User: What surface of the target, a bacterial DUF2190 family protein, does this nanobody cover?
Target: MSYQPGDRFTEVAGADLSTKRYHIVKLNTDGQVVLASAATDAIIGVLDNEPKQGEVAEVVTANGQGTFRVKAANATIAKDAFITTDANGKAVATTTTGNRVIGRAVRAFAANEIGEYIKANEKY
Starting binder: QVQLVESGGSLVQPGGSLRLSCAASGRTSSLKSMGWFRQAPGKEREFVAAILLIIGVANYADSAKGRFTLSRDNTKNTVYLQMNSLKPDDTAVYYCAAFNRHLLEPPWESVDYWGQGTQVTVSS

Computed backbone of the complex, before any changes:
């Protein structure tokens, strides 16, 4: 197992993310933080601040352990469901092999709720 | 300023496994991502996998998903590509790549440092 120094990652926001705290994010081709938009994206984690473009984004990483918060899309998520991203960086349940997951719901999420997930150890 | 040395390339039968290593030396403190590309005869160099060194999040080309695993050991400045279920189509020279940016979906033109390559041949 490779060592990592913590559960946080910081990098420049590649878009205005000031309203996107708790949304699921990835890196663009310049290495900057943007919203994830597909369940197969190289998700890096969940945004935990409100950066404008060019400011520093703080990301709870997709790997590792622990319980964190994420914004649900316009659908409920059952307890223990595996969570991936929708087209807008919001959490949705998935059972599809090959989808990138951030973890499992700790309890059921209502639509549009900021709910809790526990990281799943996804290693690629 | 940074030297990358690959090892582990070999001849294997279809269905077999190989583990490639890439050790980085020199001014490695600037490196943020490492990964692997490959080039089959008569084809362009193509992305295989990349990993963020600080947090260990990895991403894979579709051709590698489910069969290849990229990991890192930061104490040795080394990344490893475990290749399972090898197919004749995996025959190529595999090149270690390193980046001064956090990149998980890089085109080959954005690579800052290349290794010399290691030959992988999967007998048909």
């Amino acid at each position: 197992m490779s060592y990592q120094p913590g559960d946080r990652f910081t990098e420049v926001a590649g878009a205005d993310l000031s309203t996107k705290r708790y949304h699921i994010v990835k890196l663009n081709t310049d290495g900057q933080v943007v919203l994830a938009s597909a369940a197969t994206d190289a998700i890096i984690g969940v945004l935990d601040n409100e950066p404008k473009q060019g400011e520093v984004a703080e990301v709870v990483t997709a790997n590792g352990q622990g319980t964190f918060r994420v914004k649900a899309a316009n659908a409920t998520i059952a307890k223990d469901a595996f969570i991936t991203t929708d087209a807008n960086g919001k959490a949705v349940a998935t059972t599809t092999t090959g989808n990138r997951v951030i973890g499992r719901a700790v309890r059921a999420f209502a639509a549009n709720e900021i709910g809790e997930y526990i990281k799943a150890n996804e290693k690629y | 300023q940074v030297q990358l040395v690959e090892s582990g390339g070999s001849l294997v039968q279809p269905g077999g496994s190989l583990r490639l290593s890439c050790a980085a030396s020199g001014r490695t403190s600037s490196l943020k991502s490492m990964g692997w590309f490959r080039q089959a005869p008569g084809k362009e160099r193509e992305f295989v996998a990349a990993i963020l060194l600080i947090i260990g999040v990895a991403n894979y080309a579709d051709s590698a998903k489910g069969r290849f695993t990229l990991s890192r050991d930061n104490t040795k400045n080394t990344v490893y590509l475990q290749m399972n279920s090898l197919k004749p189509d995996d025959t190529a020279v595999y090149y270690c790549a390193a980046f001064n940016r956090h990149l998980l979906e890089p085109p080959w033109e954005s690579v800052d440092y290349w290794g010399q390559g290691t030959q992988v041949t999967v007998s048909s």

Advisor: It covers strands bearing the target's hydrophobic Phe9, Leu27 and Ala42, bordered by polar Glu11, Asp30, Asn63 and Arg100. Every structure and binding outcome here comes from a prediction model, not from measurement. Numbering runs sequentially along each chain, not by an antibody scheme. Replacements are always in the binder, and each variant is compared with the template, the best design so far.

User: In CDR3, Arg101 forms a salt bridge with the target's Asp30, while His102 touches Phe9 and hydrogen-bonds to Glu11. Is predicted binding lost with arginine 101 to lysine plus histidine 102 to valine?

Advisor: Yes, it declines. Lys101 only grazes Asp30. Val102 touches Phe9, Glu11, Leu27 and Gly31 but cannot hydrogen-bond through its side chain. Either lost polar interaction could be responsible.

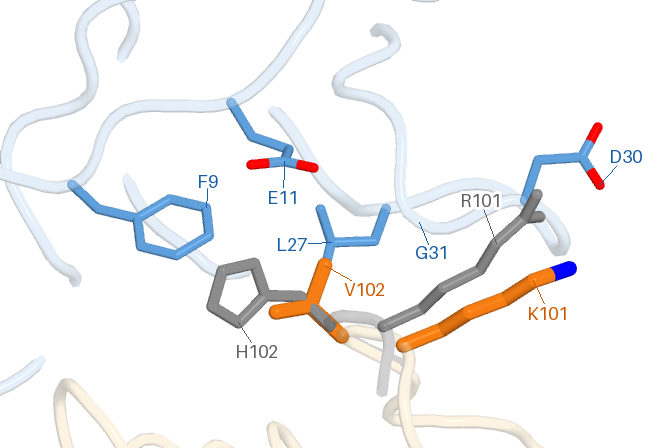
Arginine 101 to lysine and histidine 102 to valine near Phe9, Glu11 and Asp30, with old side chains gray, new ones orange and target residues blue. Only one of the repeated predictions is pictured each time, with dashes for its possible hydrogen bonds; the text counts only contacts that most of the models share.

User: Leu104 in CDR3 rests against the target's Leu27 and Ala42. Should I expect leucine 104 to glutamine to leave binding intact, or change it?

Advisor: Expect a change, much for the worse. The model cannot place the binder reliably, probably because a polar amide suits this greasy patch poorly.

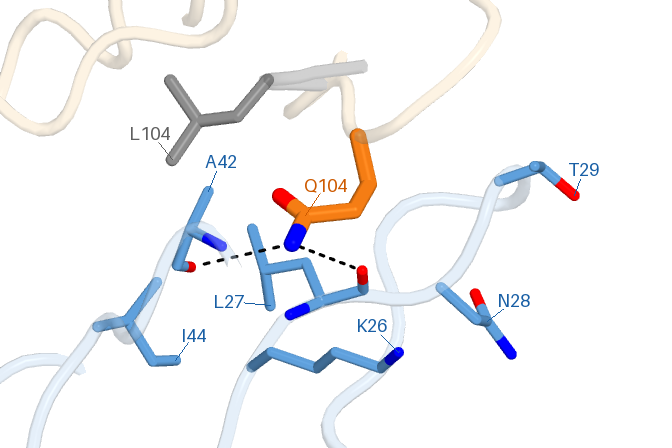
Leucine 104 to glutamine, with the target's Leu27 and Ala42.

User: Val57 in CDR2 touches the target's Asn63, and Glu105 in CDR3 touches Ala42. With valine 57 to histidine and glutamate 105 to phenylalanine, is the binder predicted to bind more tightly?

Advisor: No, predicted binding is far weaker, and no dependable pose emerges. Either ring might crowd the interface.

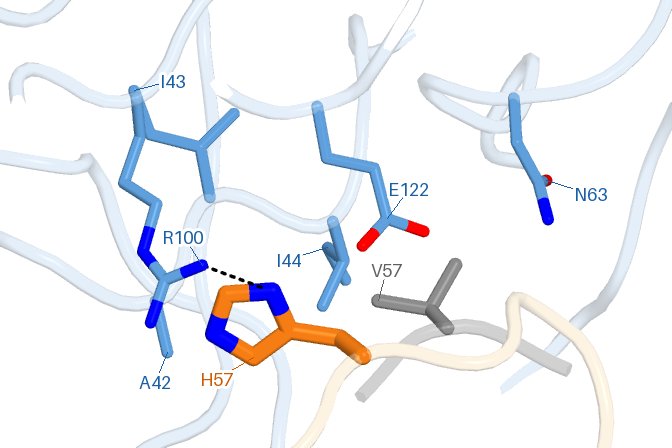
Valine 57 to histidine, with the target's Ile44, Asn63 and Arg100.

User: Leu52 in CDR2 lies against the target's Phe9 and Leu27. Does leucine 52 to glycine enhance modelled binding?

Advisor: No, it reduces it sharply, leaving the pose uncertain. Glycine has no side chain, so it presumably leaves a hydrophobic gap and may loosen the loop.

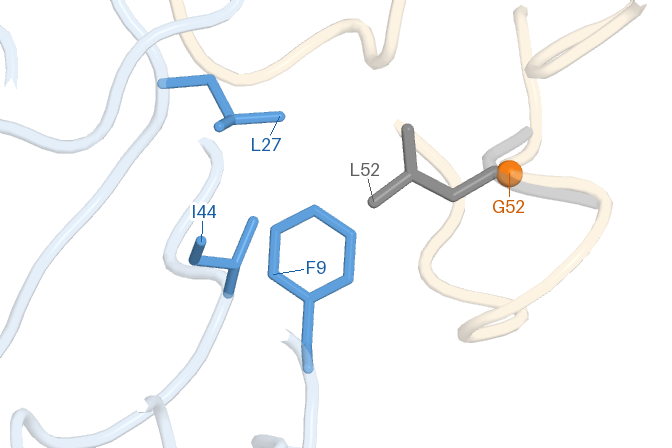
Leucine 52 to glycine, laid onto the template's pose, with the target's Phe9, Leu27 and Ile44.

User: Glu109 in CDR3 has no stable contact with the target. Is glutamate 109 to lysine an upgrade?

Advisor: Yes, a predicted upgrade, and this variant becomes the template. Lys109 makes no lasting contact either, but the pose shifts and Val57 leaves the target's Asn63. The contacts don't explain the gain.

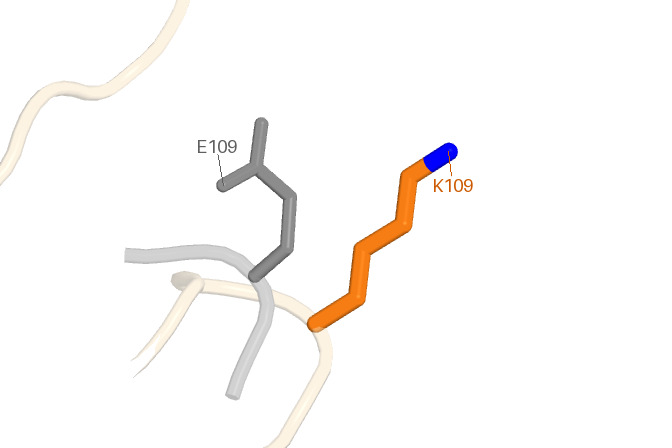
Glutamate 109 to lysine, with no target residue close enough to draw.

User: Ile54 in CDR2 leans on the target's Phe9. Is predicted binding lost with isoleucine 54 to serine?

Advisor: No, it's preserved, and the template stays. Ser54 hardly reaches Phe9, and the binder's Leu103 leaves Asp30. However, Val57 regains Asn63, Asn59 hydrogen-bonds to Arg100, and Arg101 bridges to Asp30. The bulk of Ile54 seems dispensable.

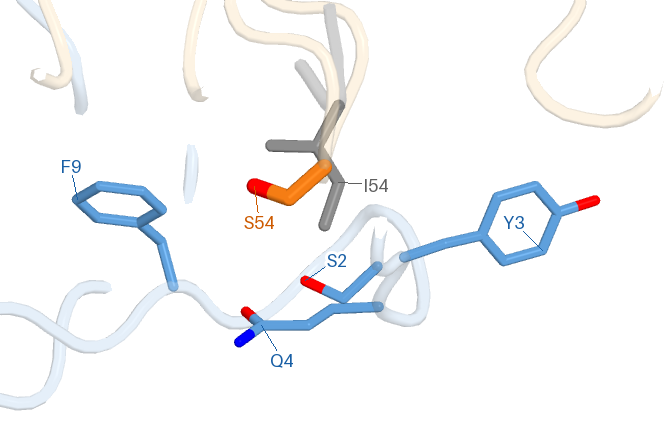
Isoleucine 54 to serine, with the target's Tyr3, Gln4 and Phe9.

User: In CDR2, Ile55 touches the target's Phe9, Ile44 and Thr61, with a backbone hydrogen bond to Asn63, and Asn59 touches Ala42. Should I expect isoleucine 55 to valine with asparagine 59 to glutamine to change binding?

Advisor: Yes, the prediction worsens. Val55 loses Ile44 while keeping the rest, and Gln59 merely brushes Ala42 and Arg100. Looser fit at either position may outweigh the new contacts of Val57 with Ile43 and Arg101 with the Asp30 backbone.

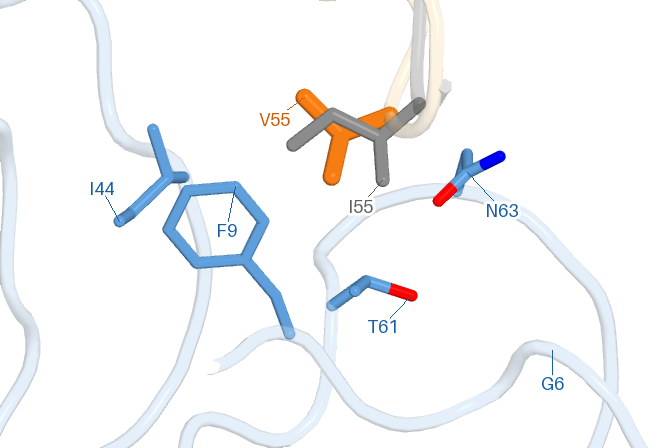
Isoleucine 55 to valine, with the target's Phe9, Ile44, Thr61 and Asn63.

User: Ala58 in CDR2 makes a backbone hydrogen bond to the target's Arg100, and Glu105 now skims Thr29. Does alanine 58 to glutamine with glutamate 105 to asparagine give tighter predicted binding?

Advisor: No, it is weaker. Gln58 keeps the backbone bond, while Asn105 has no persistent contact. Leu104 gains Ala42 and Leu103 loses Asp30. These small changes don't identify a cause.

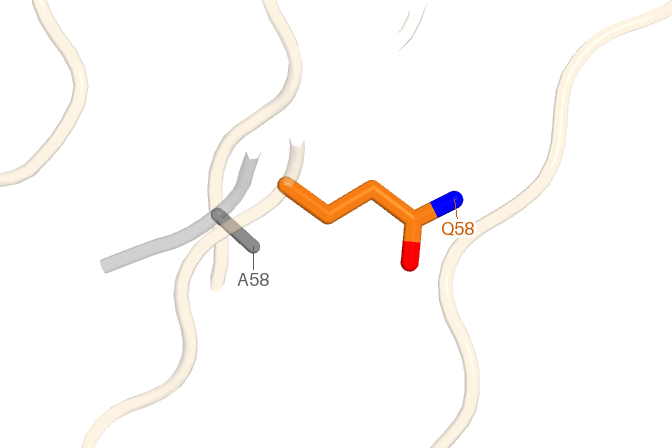
Alanine 58 to glutamine, with no target residue within drawing range.

User: Ile54 touches the target's Phe9, and Val57 now sits against Ala42 and Ile44. Does isoleucine 54 to serine with valine 57 to leucine enhance modelled binding?

Advisor: Yes, it does, and both enter the template. The pose shifts: Ser54 just grazes Phe9, and Leu57 meets Ile44 and Asn63. His102 gains Leu27, Leu104 gains Ala42, and Leu103 trades Asp30 for Thr29. Since Ser54 alone is neutral, the longer hydrophobic reach of Leu57 probably supplies the benefit.

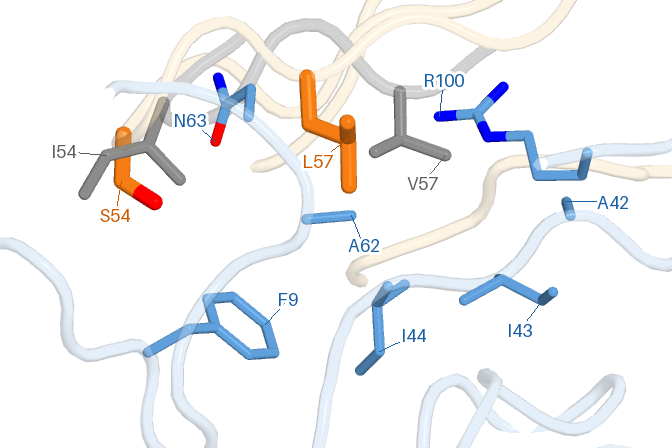
Isoleucine 54 to serine and valine 57 to leucine, with the target's Phe9, Ile44 and Asn63.

User: His102 touches the target's Phe9 and Leu27 and hydrogen-bonds to Glu11, while Pro107 in CDR3 has no steady contact. Is histidine 102 to serine with proline 107 to threonine an upgrade?

Advisor: Yes, a predicted upgrade, so both are carried forward. Ser102 keeps the hydrogen bond and nestles against Glu11 and Leu27, and Lys32 in CDR1 gains a salt bridge to Glu11. The smaller serine may make room for that lysine, though Thr107, still out of contact, could help by reshaping the loop.

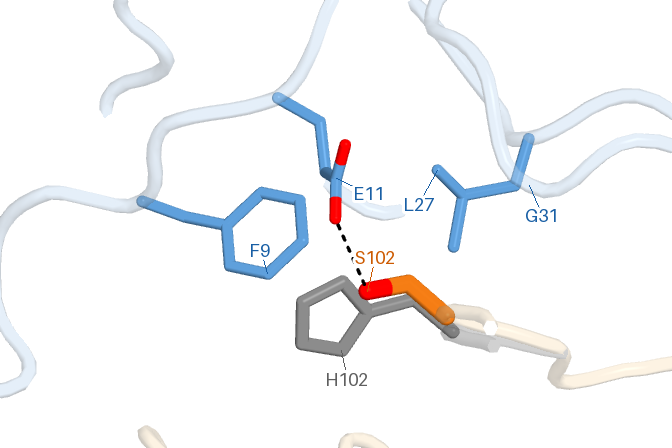
Histidine 102 to serine, with the target's Phe9, Glu11 and Leu27.

User: Leu57 now contacts the target's Ile44, Ala62 and Asn63, and Ser102 holds Glu11 and touches Leu27. Is predicted binding lost with leucine 57 to methionine plus serine 102 to leucine?

Advisor: Yes, it declines steeply. Met57 keeps the same neighbors. Leu102 touches Phe9 and Glu11 without the hydrogen bond, and the Lys32 salt bridge disappears. Leu52 also loses Phe9, and Ile55 loses Thr61. As with Val102, a hydrophobic group beside Glu11 is suspect, though neither appears alone.

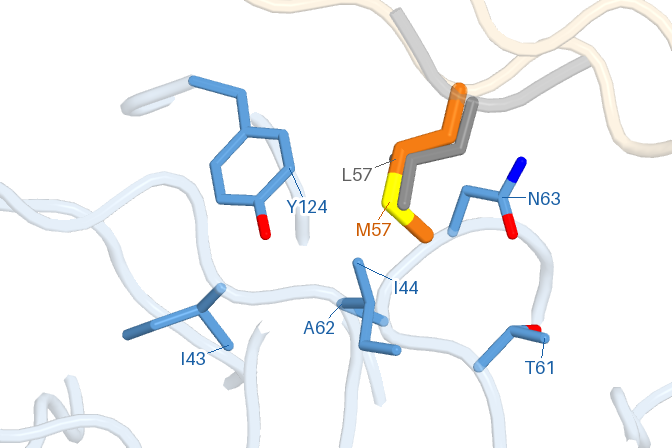
Leucine 57 to methionine, with the target's Ile44, Ala62 and Asn63.

User: Lys32 pairs with the target's Glu11, and Leu104 touches Ala42. Should I expect lysine 32 to histidine with leucine 104 to glutamate to leave binding intact?

Advisor: No, expect it to be much worse, with no trustworthy pose. Mostly uncharged histidine is a poor salt-bridge partner, and glutamate brings charge to a hydrophobic patch. Either could be enough.

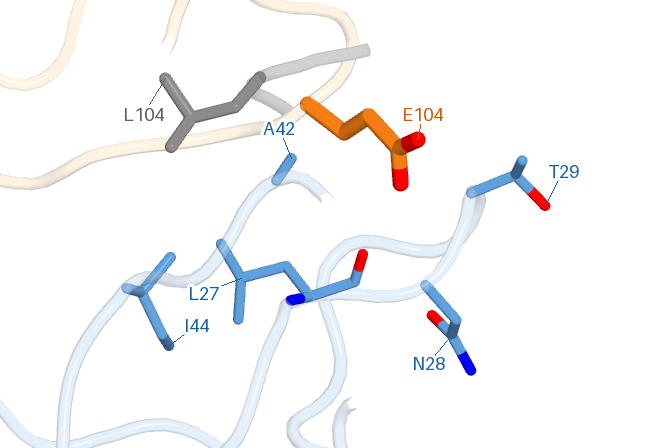
Leucine 104 to glutamate, with the target's Leu27, Thr29 and Ala42.

User: Leu52 covers the target's Phe9 and Leu27, while Asn59 touches Ala42 and hydrogen-bonds to Arg100. With leucine 52 to glutamate and asparagine 59 to glutamate, is predicted binding tighter?

Advisor: No, it is far weaker, and the model finds no convincing arrangement. Glu59 might in principle pair with Arg100, but burying a charge at 52 is likely costly. Their effects can't be separated.

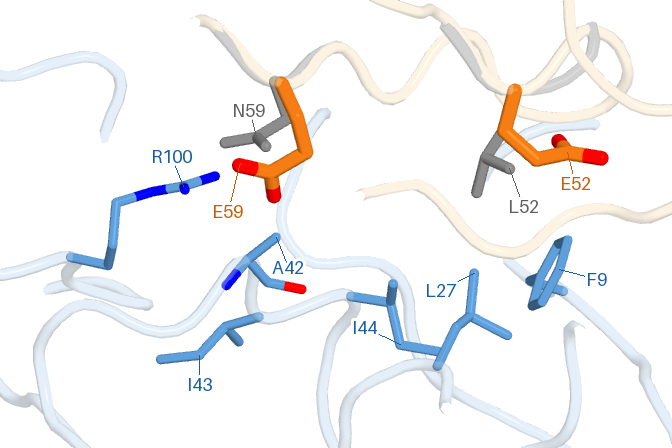
Leucine 52 to glutamate and asparagine 59 to glutamate, laid onto the template's pose, with the target's Phe9, Leu27 and Arg100.

User: Ala58 now only brushes the target's Arg100. Does alanine 58 to asparagine enhance modelled binding?

Advisor: No, it is essentially unaltered, so Ala58 stays. Asn58 hydrogen-bonds to Arg100 through its backbone, as alanine and glutamine also can, suggesting the side chain matters little.

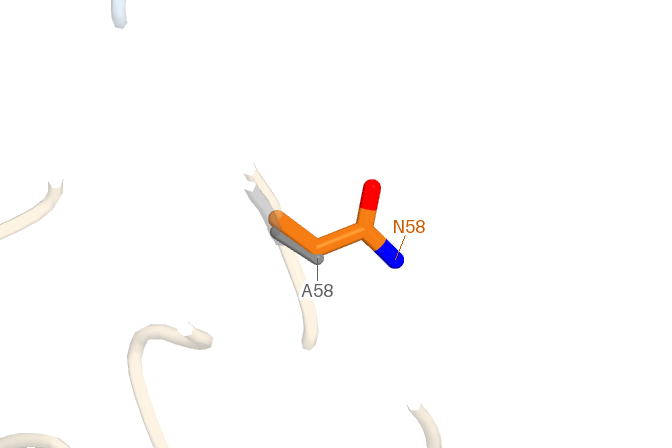
Alanine 58 to asparagine, with no target residue near enough to show.

User: Leu52 still sits against the target's Phe9 and Leu27. Is leucine 52 to tyrosine an upgrade?

Advisor: No, a large predicted downgrade, with the binder's placement unresolved. The ring is probably too bulky. Together with glycine and glutamate, this points to a snug, leucine-sized hydrophobic site.

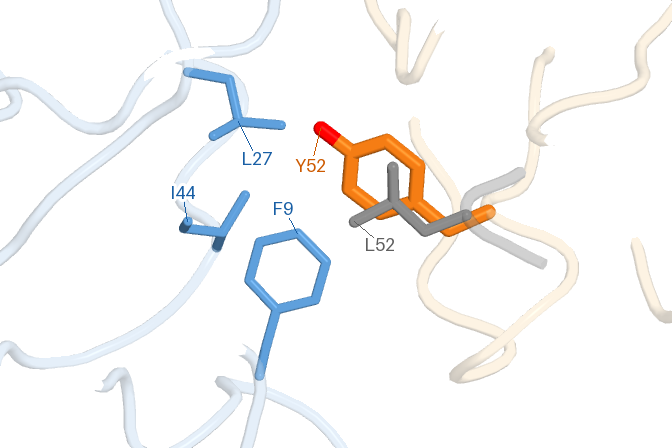
Leucine 52 to tyrosine, with the target's Phe9, Leu27 and Ile44.

User: Arg101 now rests on the target's Asp30 without a salt bridge. Is predicted binding lost with arginine 101 to serine?

Advisor: No, it's preserved, and the template is unchanged. Ser101 scarcely meets Asp30, while Leu104 gains Leu27 and Leu103 loses Thr29. The arginine apparently contributes little in this template.

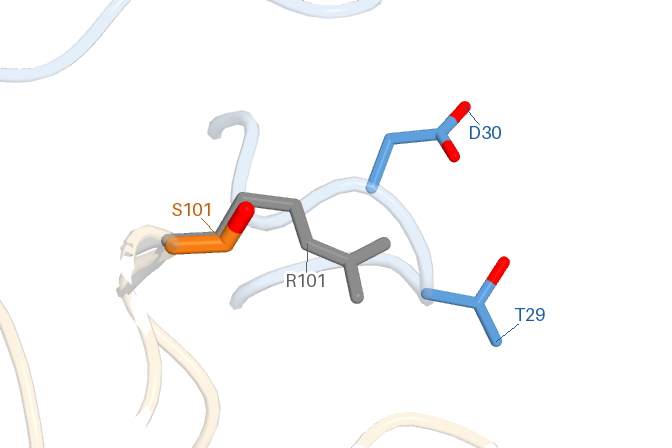
Arginine 101 to serine, with the target's Thr29 and Asp30.

User: Leu52 contacts the target's Phe9 and Leu27, and Ser54 skims Phe9. Should I expect leucine 52 to tyrosine with serine 54 to tyrosine to change binding?

Advisor: Yes, the prediction is far worse, without a reliable pose. Tyr52 alone does the same, so this says little about Tyr54 except that it offers no rescue.

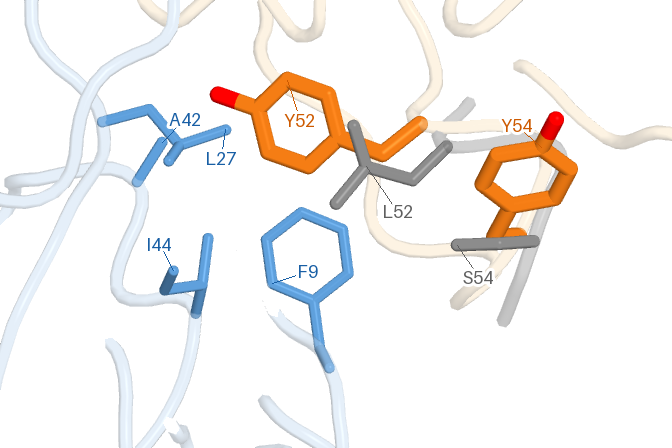
Leucine 52 to tyrosine and serine 54 to tyrosine, with the target's Phe9, Leu27 and Ile44.

User: Leu57 lies against the target's Ile44, Ala62 and Asn63. Does leucine 57 to threonine give tighter predicted binding?

Advisor: No, it is much weaker. Thr57 gives up those contacts and only grazes Ile43 and Arg100. Ala58 gains a backbone hydrogen bond to Arg100, and Leu103 loses Thr29. Threonine is probably too short and polar to fill the site.

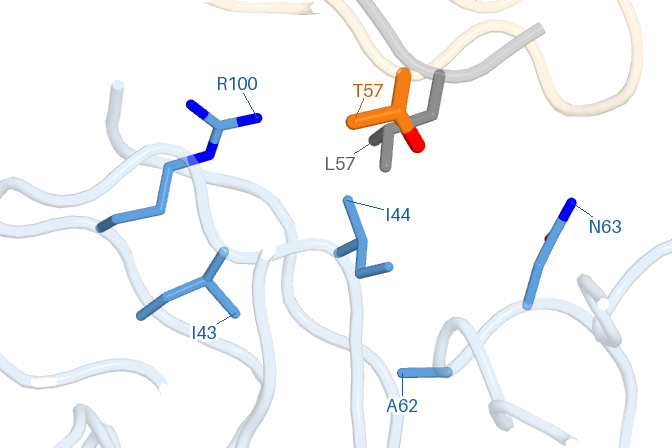
Leucine 57 to threonine, with the target's Ile43, Ile44, Ala62, Asn63 and Arg100.

User: Which design comes out best overall?

Advisor: The template carrying Ser54, Leu57, Ser102, Thr107 and Lys109. It is predicted to bind far better than the starting nanobody, with a confidently modelled interface.
Final binder: QVQLVESGGSLVQPGGSLRLSCAASGRTSSLKSMGWFRQAPGKEREFVAAILLSIGLANYADSAKGRFTLSRDNTKNTVYLQMNSLKPDDTAVYYCAAFNRSLLEPTWKSVDYWGQGTQVTVSS

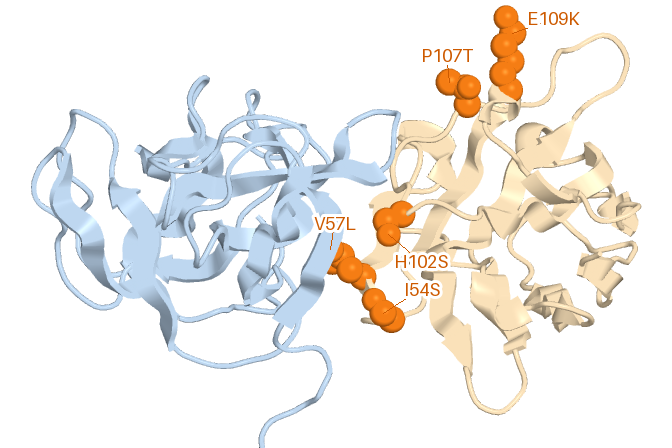
The whole final complex, with the target pale blue, the binder pale orange and side chains that differ from the start as orange spheres.

User: What does this target want from a binder?

Advisor: The predictions favor well-fitted aliphatic side chains: Leu52 against the target's Phe9 and Leu27, Leu57 against Ile44, Ala62 and Asn63, and Leu104 against Ala42. Ile55 adds contact with Phe9 and Thr61 and a backbone bond to Asn63.

Around these, they favor polar partners: Ser102 and Lys32 for the target's Glu11, and Asn59 for Arg100, though that evidence comes from paired replacements. Lys109 helps without steady contact, while the binder tolerates serine at 54 or 101 and asparagine at 58.

They disfavor shrinking, enlarging or charging position 52, polar residues at 104, threonine at 57 and, less certainly, hydrophobic side chains at 102.